# Side-chain replacements in a minibinder against FlgN

An arginine on a loop stood out in an otherwise helical binding site, offering a charged tip, a long aliphatic stem and backbone groups that could form hydrogen bonds. It belonged to the target, the flagella synthesis protein FlgN from Oceanospirillales.

Target sequence: MTQLPPLEHINALTTQGIAFLDTLNSLLDQEYEALQQRNIEQLQELVEQKTEALQQLEENNQVRNQLFISAGITPDKAGLQAFQAELDEADAKTFSTLWNQLEKVLLQVNDKNKRNELIITRNSRNLEQLLSILRGQNQKNTLYDQSGEKGNYSAQNSLGKA

Starting minibinder, 67 residues: SLREFAESLIFSPSLEDLIEKFKRIKEEGDKDVTEEQEEEFEKVAEKFADVLEKLKDENYYRIGKLN

Predicted complex (target, then binder):
């Protein structure tokens, strides 16, 4: 039965995914510290490191999902439960342990990403305001681009909220 | 550069405080801040904004697709 169990491959991919998520989890902690310290050089390095980790995770997810699909298993909660039900007790426990670990570290990554997202968004907004002040004094009488004062008015109208 | 930008923020607890400081400098004409110093701050602020925009693109669009 060549389709029937890619289990060793699925477990290897799940273990690999956990390691990539642990890397991203660590990078998000470093990002948090660099944001607090305004360490631009470290933030530049983190862009590259996060891009690489995300590419590895995206590939890992795609390969794992394709293995389920090729075996006739929809990669959703019901499909995974059906897959586990076909495994013997030891194999089901091994898969479930790894899958729960994957979900746990993904939740940690998501929480840290949301924390950092708020800081990044606020800092980006504040830097735009700072740049407007600096550029306004240096270029007051000169139109710099097509969106000069109109761009500033649009941002202020957006602050009128929902 | 970047180190000088970080050092200039040592006495400011936030970017909001830095914004208010530069608003006062621009309005009152602080003699201690030269035009060259303002241009240096602008370049560093642009670099910081560019990095934050790249981080925003990575975090918001790609991490949300990991599930």
């Amino acid at each position: 039965m060549t389709q029937l169990p890619p289990l060793e491959h699925i477990n290897a991919l799940t273990t690999q995914g956990i390691a990539f998520l642990d890397t991203l989890n660590s990078l998000l902690d470093q990002e948090y510290e660099a944001l607090q310290q305004r360490n631009i050089e470290q933030l530049q390095e983190l862009v590259e490191q996060k891009t690489e980790a995300l590419q590895q995770l995206e590939e890992n997810n795609q390969v794992r999902n394709q293995l389920f699909i090729s075996a006739g298993i929809t990669p959703d909660k019901a499909g995974l439960q059906a897959f586990q039900a076909e495994l013997d007790e030891a194999d089901a426990k091994t898969f479930s342990t790894l899958w729960n670990q994957l979900e746990k570290v993904l939740l940690q990554v998501n929480d840290k990403n949301k924390r950092n997202e708020l800081i990044i968004t606020r800092n980006s907004r504040n830097l735009e305001q700072l740049l407007s002040i600096l550029r306004g004094q240096n270029q007051k009488n000169t139109l710099y681009d097509q969106s000069g004062e109109k761009g500033n008015y649009s941002a202020q109208n957006s602050l009128g909220k929902a | 550069s970047l180190r000088e930008f970080a050092e200039s923020l040592i006495f400011s607890p936030s970017l909001e405080d830095l914004i208010e400081k530069f608003k006062r400098i621009k309005e009152e004409g602080d003699k201690d801040v030269t035009e060259e110093q303002e241009e240096e701050f602008e370049k560093v602020a642009e670099k910081f904004a560019d990095v934050l925009e790249k981080l925003k693109d990575e975090n918001y669009y790609r991490i949300g697709k990991l599930n």

All structures and binding effects described here were predicted by computation, and none was measured in a laboratory.

The loop arginine was target R38. In the starting model, binder helix 2 lay against target N126, L130 and I133. The long helix 3 ran from target L134 and R135, past I40 and V47, to L54 and L106. Each variant carried replacements in the binder and was compared with the baseline, the best design up to that point. Replacements were carried forward only where stated.

## 1. K26W

Binder K26, on helix 2, only grazed target I133, L134, Q137 and N138. Replacing it with tryptophan was predicted to weaken binding. The ring lay against target Q137 and A155 and hydrogen-bonded to Q137. Despite these contacts, a flexible, charged side chain may have suited this edge of the site better than a hydrophobic one.

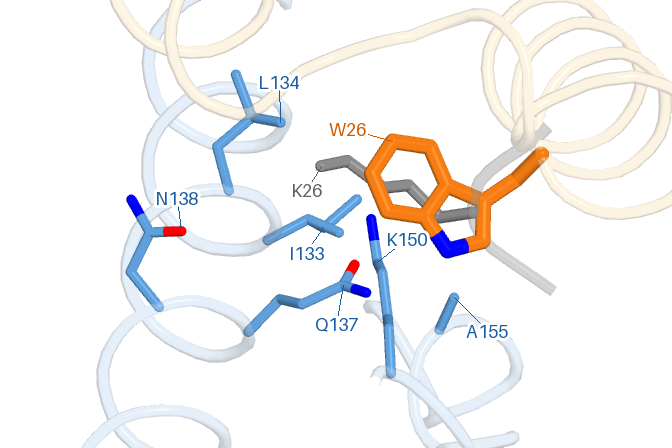
K26W is shown with the old side chain in gray, the new one in orange and target residues, including I133, L134, Q137 and A155, in blue. Only one of the repeated predictions is pictured each time, with dashes for its possible hydrogen bonds; the text goes by what most predictions agree on, which may be fewer bonds.

## 2. L15N and K54R

Binder L15, on helix 2, rested against target R38, N123 and N126, while K54 on helix 3 touched target V47. The variant was predicted to bind worse. R54 preserved the lysine's contact, but N15 retained only target N126. The polar asparagine probably covered this patch less well than leucine, although neither replacement was tested alone.

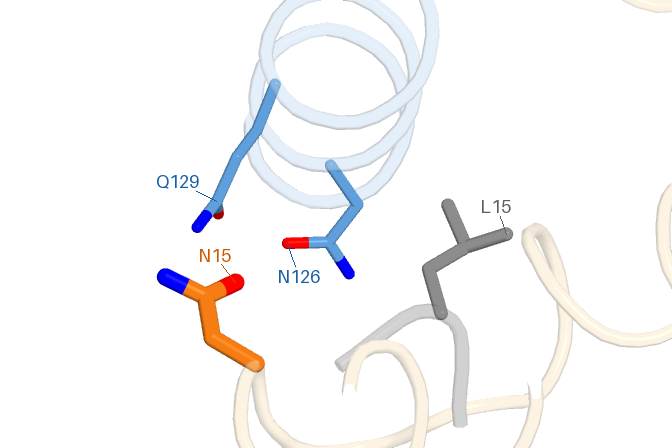
L15N is shown near target N126 and Q129, with the old binder laid onto the new pose.

## 3. I10L and F48L

Binder I10, on helix 1, had no lasting contact with the target, whereas F48 on helix 3 sat among target R38, I40, L43 and L127. Leucine at both positions was expected to enhance affinity greatly, and this variant became the baseline.

L10 formed a backbone hydrogen bond to target R38, L48 kept the phenylalanine's partners except target L43, and binder K56 reached target I120. The pair may have seated the binder better around the target loop, but their contributions could not be separated.

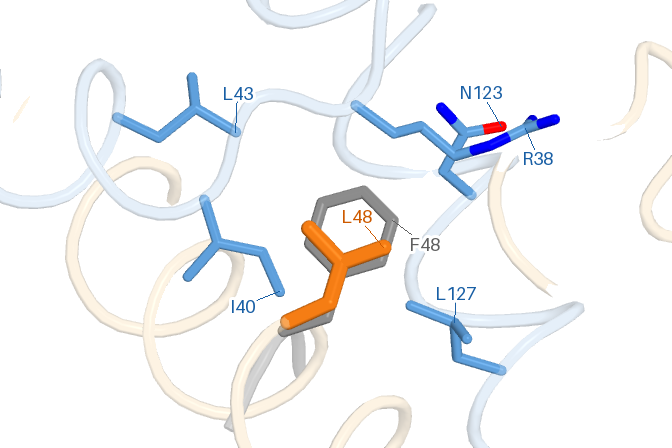
F48L is shown among target R38, I40, L43, N123 and L127.

## 4. K23F and K56V

Both binder lysines leaned on isoleucines: K23, on helix 2, on target I133, and K56, on helix 3, on target I120. Predicted binding was sharply reduced. The binder could not be placed reliably on the target, so there were no trustworthy contacts to explain the loss.

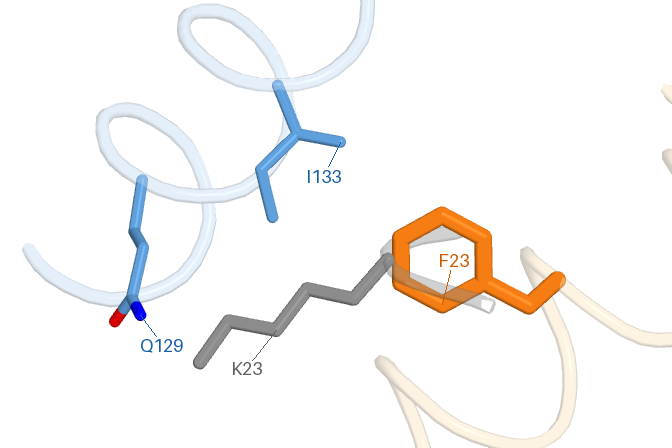
K23F is shown beside target Q129 and I133, with the variant laid onto the earlier design's pose.

## 5. L15R and E16Q

At the start of helix 2, binder L15 contacted target R38, N123, N126 and L127, and binder E16 hydrogen-bonded to target N126. This variant was predicted to bind far worse, and its position on the target was uncertain. A positive charge beside target R38, together with the loss of a neighbouring negative one, was a plausible cause.

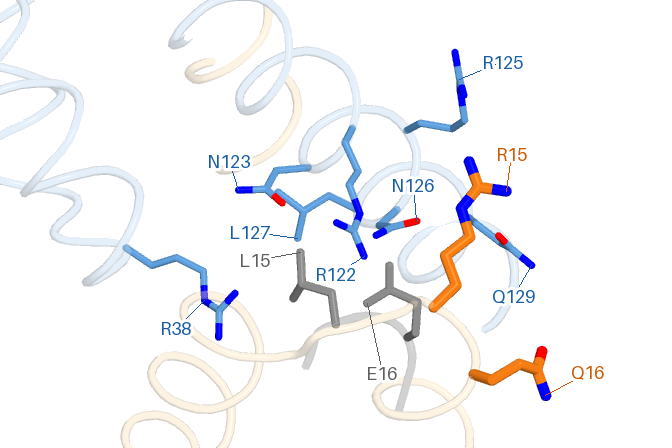
L15R and E16Q are shown near target R38, N123, N126 and L127, with the variant laid onto the earlier design's pose.

## 6. S14Y and E42M

Binder S14, in a loop, brushed target R38. E42, on helix 3, lay against target L134 and formed a salt bridge with target R135. The replacements were expected to reduce affinity substantially. Y14 found no stable partner, M42 touched the glutamate's partners without the salt bridge, and binder E16 lost its hydrogen bond to target N126. Hydrophobic contact apparently could not make up for the missing polar interactions.

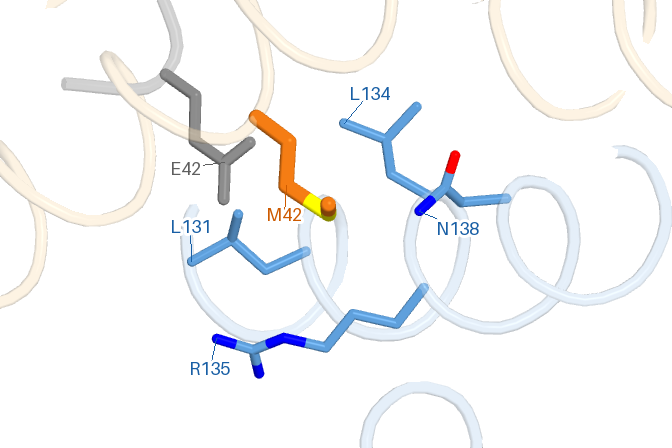
E42M is shown with target L131, L134, R135 and N138.

## 7. F41R and N67Y

Binder F41, on helix 3, covered target L130 and L134, and the terminal N67 hydrogen-bonded to target N110. Predicted binding fell steeply. The binder shifted, with R41 meeting target L134 and Q137 and Y67 meeting target L106 and L107, while binder L15 left target R38 and N123. Putting a charge on a leucine patch may have helped unsettle the interface.

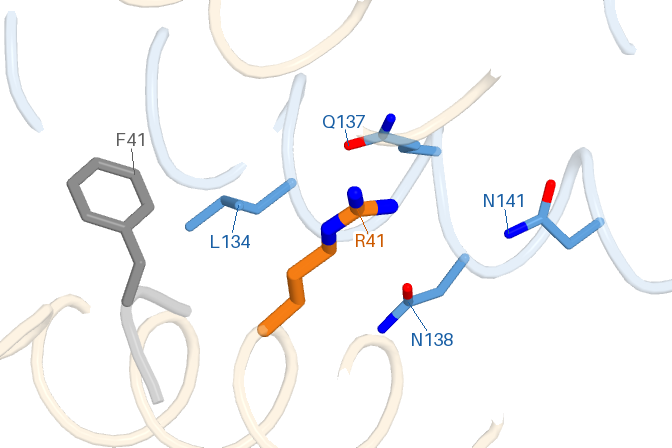
F41R is shown near target L134, Q137, N138 and N141, with the old binder laid onto the new pose.

## 8. F11Y and E16G

Binder F11, on helix 1, lightly touched target Q37 and R38, while E16 lay against target N126 and hydrogen-bonded to it. Together the replacements were predicted to weaken binding greatly. Y11 stayed peripheral, and G16 scarcely reached target N126. Glycine removed the hydrogen bond and may also have loosened helix 2.

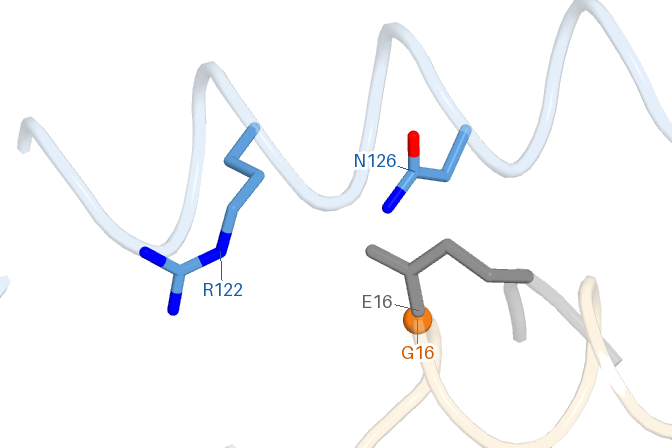
E16G is shown beside target R122 and N126.

## 9. P13M

Binder P13, in the loop between helices 1 and 2, made only glancing contact with target R38. Methionine was predicted to strengthen binding and joined the baseline.

M13 formed a backbone hydrogen bond to target R38, replacing one from binder S12. Binder L18 also gained contact with target L130, and binder I19 with target I133. Proline restricts the backbone and lacks an amide hydrogen, so the benefit probably came from freeing the loop more than from the methionine side chain.

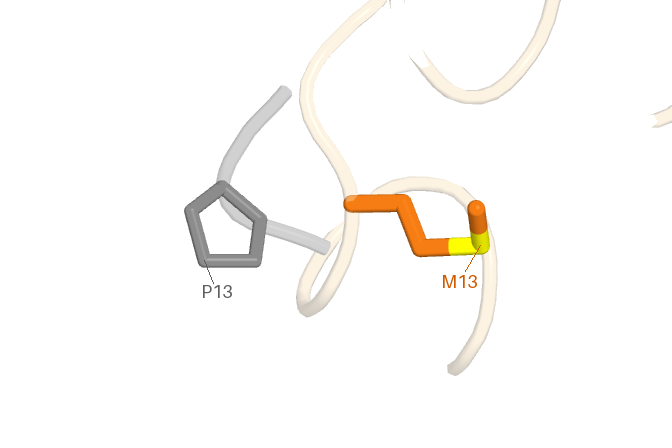
P13M is shown with the old binder laid onto the new pose and no target residue close enough to be drawn.

## 10. K26Y and L52K

Binder K26 now lay against target I133 and L134 and hydrogen-bonded to the L134 backbone. L52, midway along helix 3, contacted target I120 and N123. The variant was predicted to bind much worse. In a shifted pose, Y26 touched target I133 and Q137, while K52 moved to target L127 and formed a salt bridge with target E128. That charge pair evidently did not repay the loss of the original contacts.

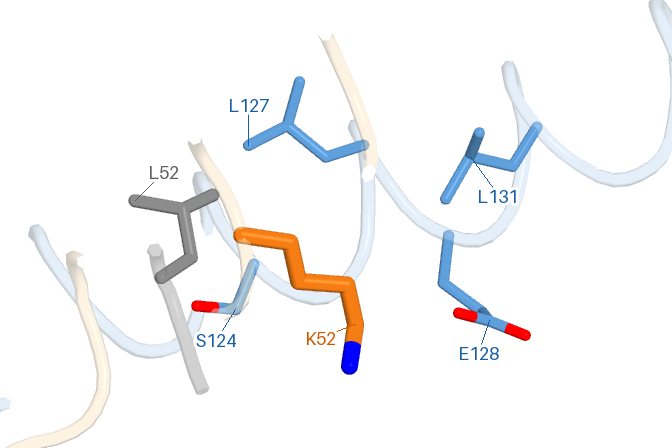
L52K is shown near target S124, L127, E128 and L131, with the old binder laid onto the new pose.

## 11. V51I and E58K

On helix 3, binder V51 touched target L43 and Q44. Binder E58 contacted target V47, formed a salt bridge with target K50 and hydrogen-bonded to target T51. Predicted binding was essentially unchanged, and the baseline stood. I51 kept the valine's partners, and K58 retained hydrogen bonding to target T51, suggesting that the lost salt bridge had contributed little.

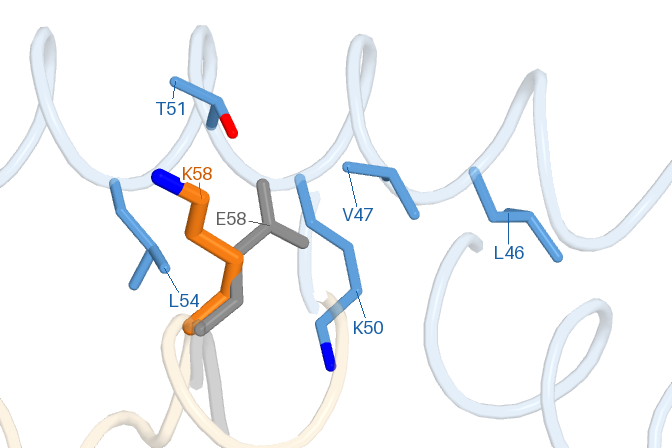
E58K is shown with target V47, K50, T51 and L54.

## 12. L10Q and I19L

Binder L10 held target R38 through packing and a backbone hydrogen bond. I19, on helix 2, spanned target N126, Q129, L130 and I133. These replacements were expected to reduce affinity markedly. Q10 let go of the arginine and merely skimmed target Q37, while L19 kept only target Q129 and L130. Either loss could have mattered, since even leucine and isoleucine fill space differently.

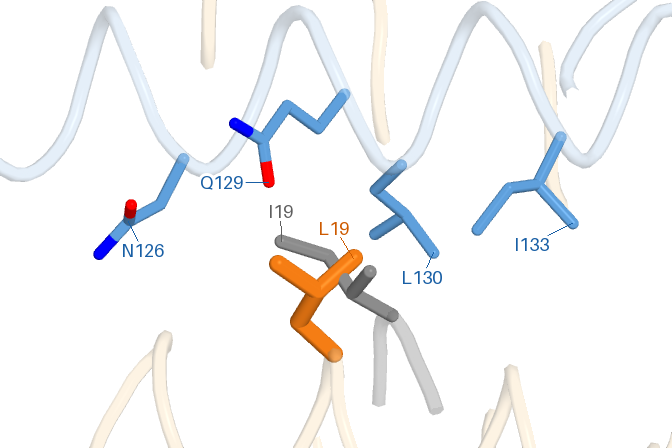
I19L is shown among target N126, Q129, L130 and I133.

## 13. L10N and L48Y

Binder L10 and L48 both contacted target R38, with L48 also touching target I40 and L127. Predicted binding was reduced. N10 nevertheless added hydrogen bonds to target R38, and Y48 reached target L43 and hydrogen-bonded to target N123. The cost of stripping water from these polar groups may have outweighed their new bonds.

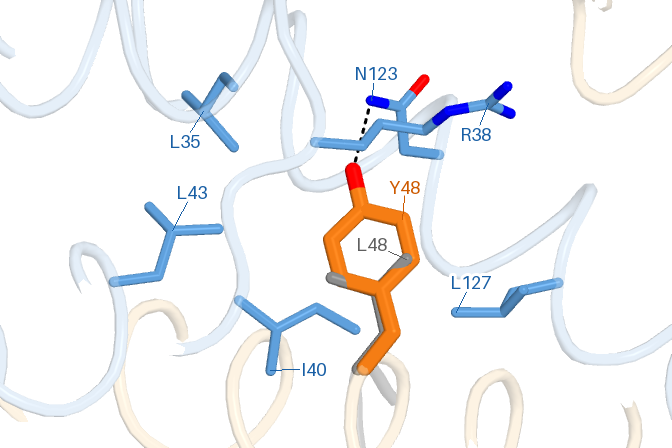
L48Y is shown among target R38, I40, L43, N123 and L127.

## 14. V51W and L66G

Binder V51 sat against target L43 and Q44, and L66, at the end of helix 3, nestled among target L54, L57 and L106. The pair was predicted to weaken binding severely. W51 contacted target Q44 and V47, G66 had no persistent partner, and binder R62 left target L54. The helix end probably lost a hydrophobic anchor, though the bulky tryptophan may have contributed.

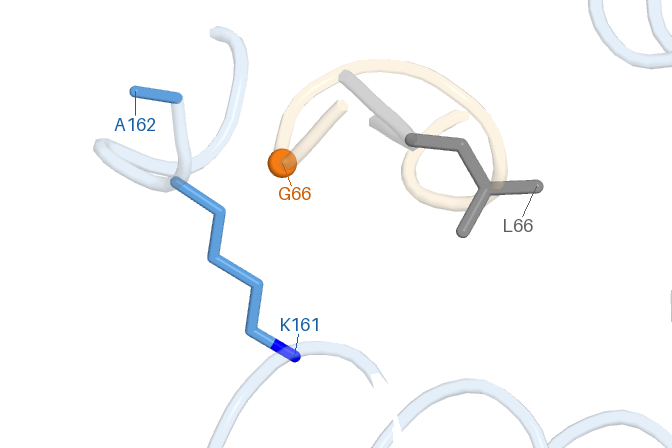
L66G is shown near target K161 and A162, with the old binder laid onto the new pose.

## 15. E38I and L48F

Binder E38, early in helix 3, touched target L134. L48, here returned to phenylalanine, contacted target R38, I40 and L127. Predicted binding stayed about the same, and neither replacement was kept. I38 hardly reached target L134, while F48 regained target L43. Position 48 seemed to accept either hydrophobic residue, hinting that I10L had mattered more in variant 3, although E38I clouded the comparison.

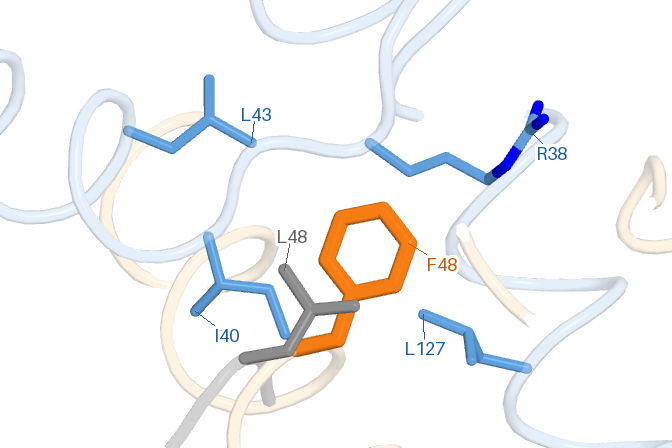
L48F is shown with target R38, I40, L43 and L127.

## 16. K47E and K56V

On helix 3, binder K47 lay against target I40, and K56 against target I120. The variant was predicted to bind better and became the baseline.

E47 still touched target I40. V56 largely withdrew from target I120, which binder L55 took up, and binder N59 gained a hydrogen bond to the backbone of target V47. Less positive charge may have suited a site bearing target R38 and K50, but neither replacement was isolated. The presence of K56V here made K23F the likelier source of trouble in variant 4.

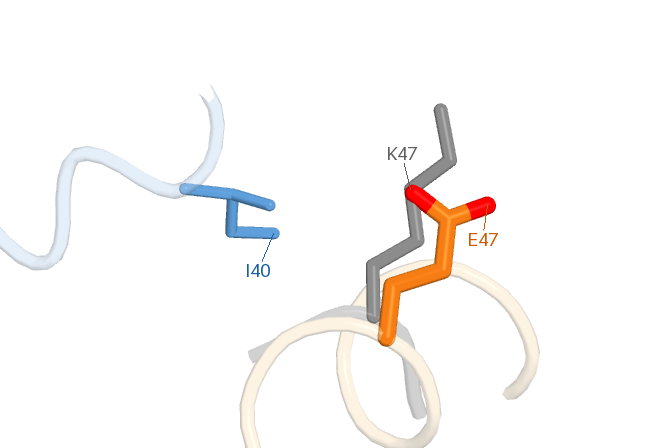
K47E is shown beside target I40.

## 17. L55I and E58W

Binder L55, on helix 3, bridged target V47 and I120, and binder E58 touched target V47. The replacements were expected to reduce affinity. I55 added target E31, and W58 spread over target L24, K50, T51 and L54, hydrogen-bonding to T51. However, binder N59 lost its hydrogen bonds to target V47 and T51, so the new contacts may have displaced more useful ones.

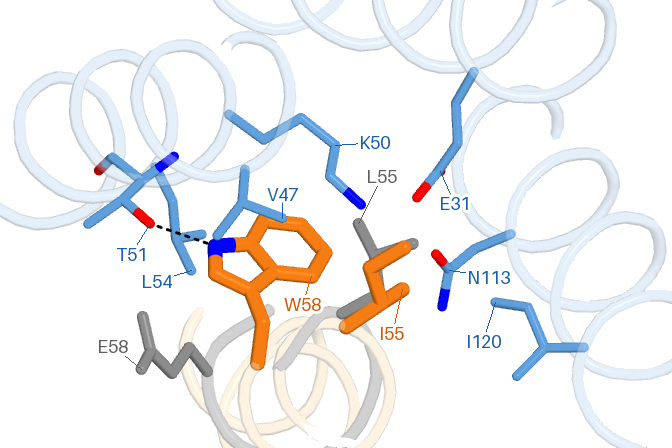
L55I and E58W are shown with target E31, V47, K50, T51, L54 and I120.

## 18. L10Y and E58V

Binder L10 rested on target R38 and made a backbone hydrogen bond to it, while binder E58 contacted target V47. With tyrosine and valine in their places, predicted binding was reduced. Y10 kept the backbone bond but turned its packing toward target L130, and V58 met target K50. Poorer coverage of the arginine could have been responsible, as could binder N59 again losing its bonds to target V47 and T51.

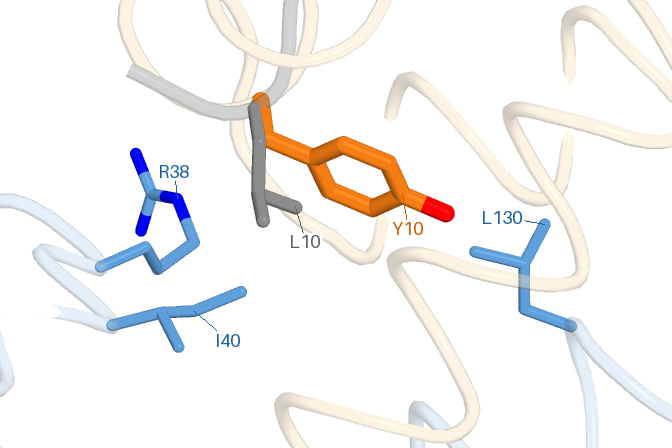
L10Y is shown near target R38, I40 and L130.

## 19. K26L

Binder K26 lay along target I133 and L134, hydrogen-bonded to the L134 backbone. Leucine was predicted to weaken binding. It contacted target Q137 and K140 instead, and the contacts of the distant binder N59 changed too. Like tryptophan and tyrosine, leucine lacked the flexible, amine-tipped chain that seemed to suit the end of this target helix.

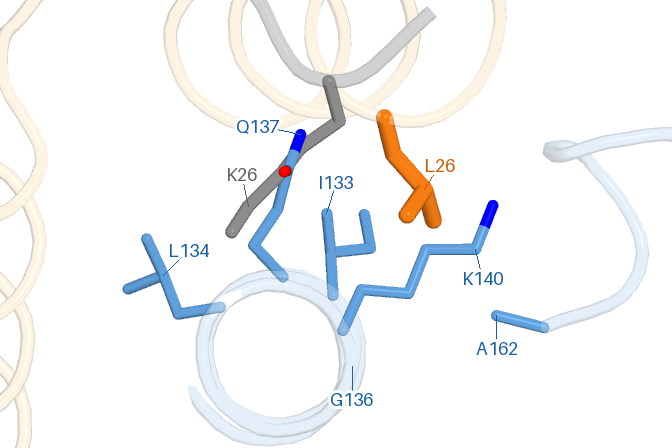
K26L is shown with target I133, L134, Q137 and K140.

## The final design and what FlgN wanted from a binder

Variant 16 was the best overall. It carried I10L, P13M, K47E, F48L and K56V, had a confidently modelled interface and was predicted to bind far better than the start.

Final sequence: SLREFAESLLFSMSLEDLIEKFKRIKEEGDKDVTEEQEEEFEKVAEELADVLEKLVDENYYRIGKLN

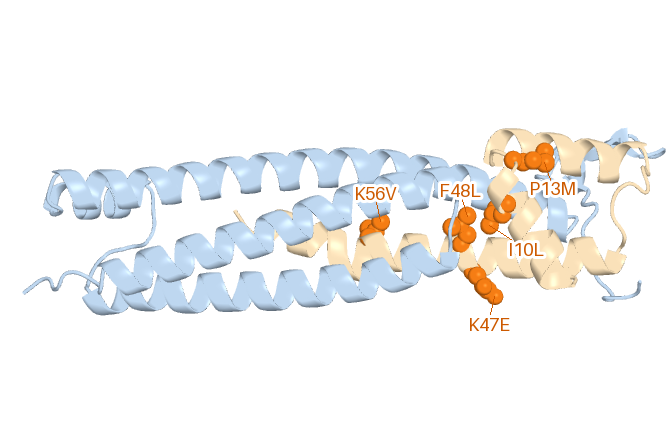
The whole final complex is shown with the target in pale blue, the binder in pale orange and the side chains that differ from the start as orange spheres.

Around target R38, the predictions favored leucine at binder positions 10 and 15, methionine over proline at 13, and leucine or phenylalanine at 48. Backbone hydrogen bonds from positions 10 and 13 complemented this hydrophobic cover.

Along the target helices, the favored design used hydrophobic side chains: binder I19, F22 and F41 on the patch formed by target L130, I133 and L134, binder L52 and L55 at target I120, and binder I63 and L66 at target L54. Polar residues were favored where they had specific partners, with binder E16 at target N126, binder K26 at the backbone of target L134, binder E42 and E46 at target R135, and binder N59 at target V47 and T51. Binder E47 and V56 were favored as a pair over lysines.

Most replacements came in pairs, so advice on single positions remained an inference. With that caution, the predictions favored avoiding positive charges at binder positions 15, 41 and 52, glycine at 16 and 66, polar side chains at 10, and large hydrophobic residues at 26. They generally favored preserving the existing fit over adding contacts at its expense.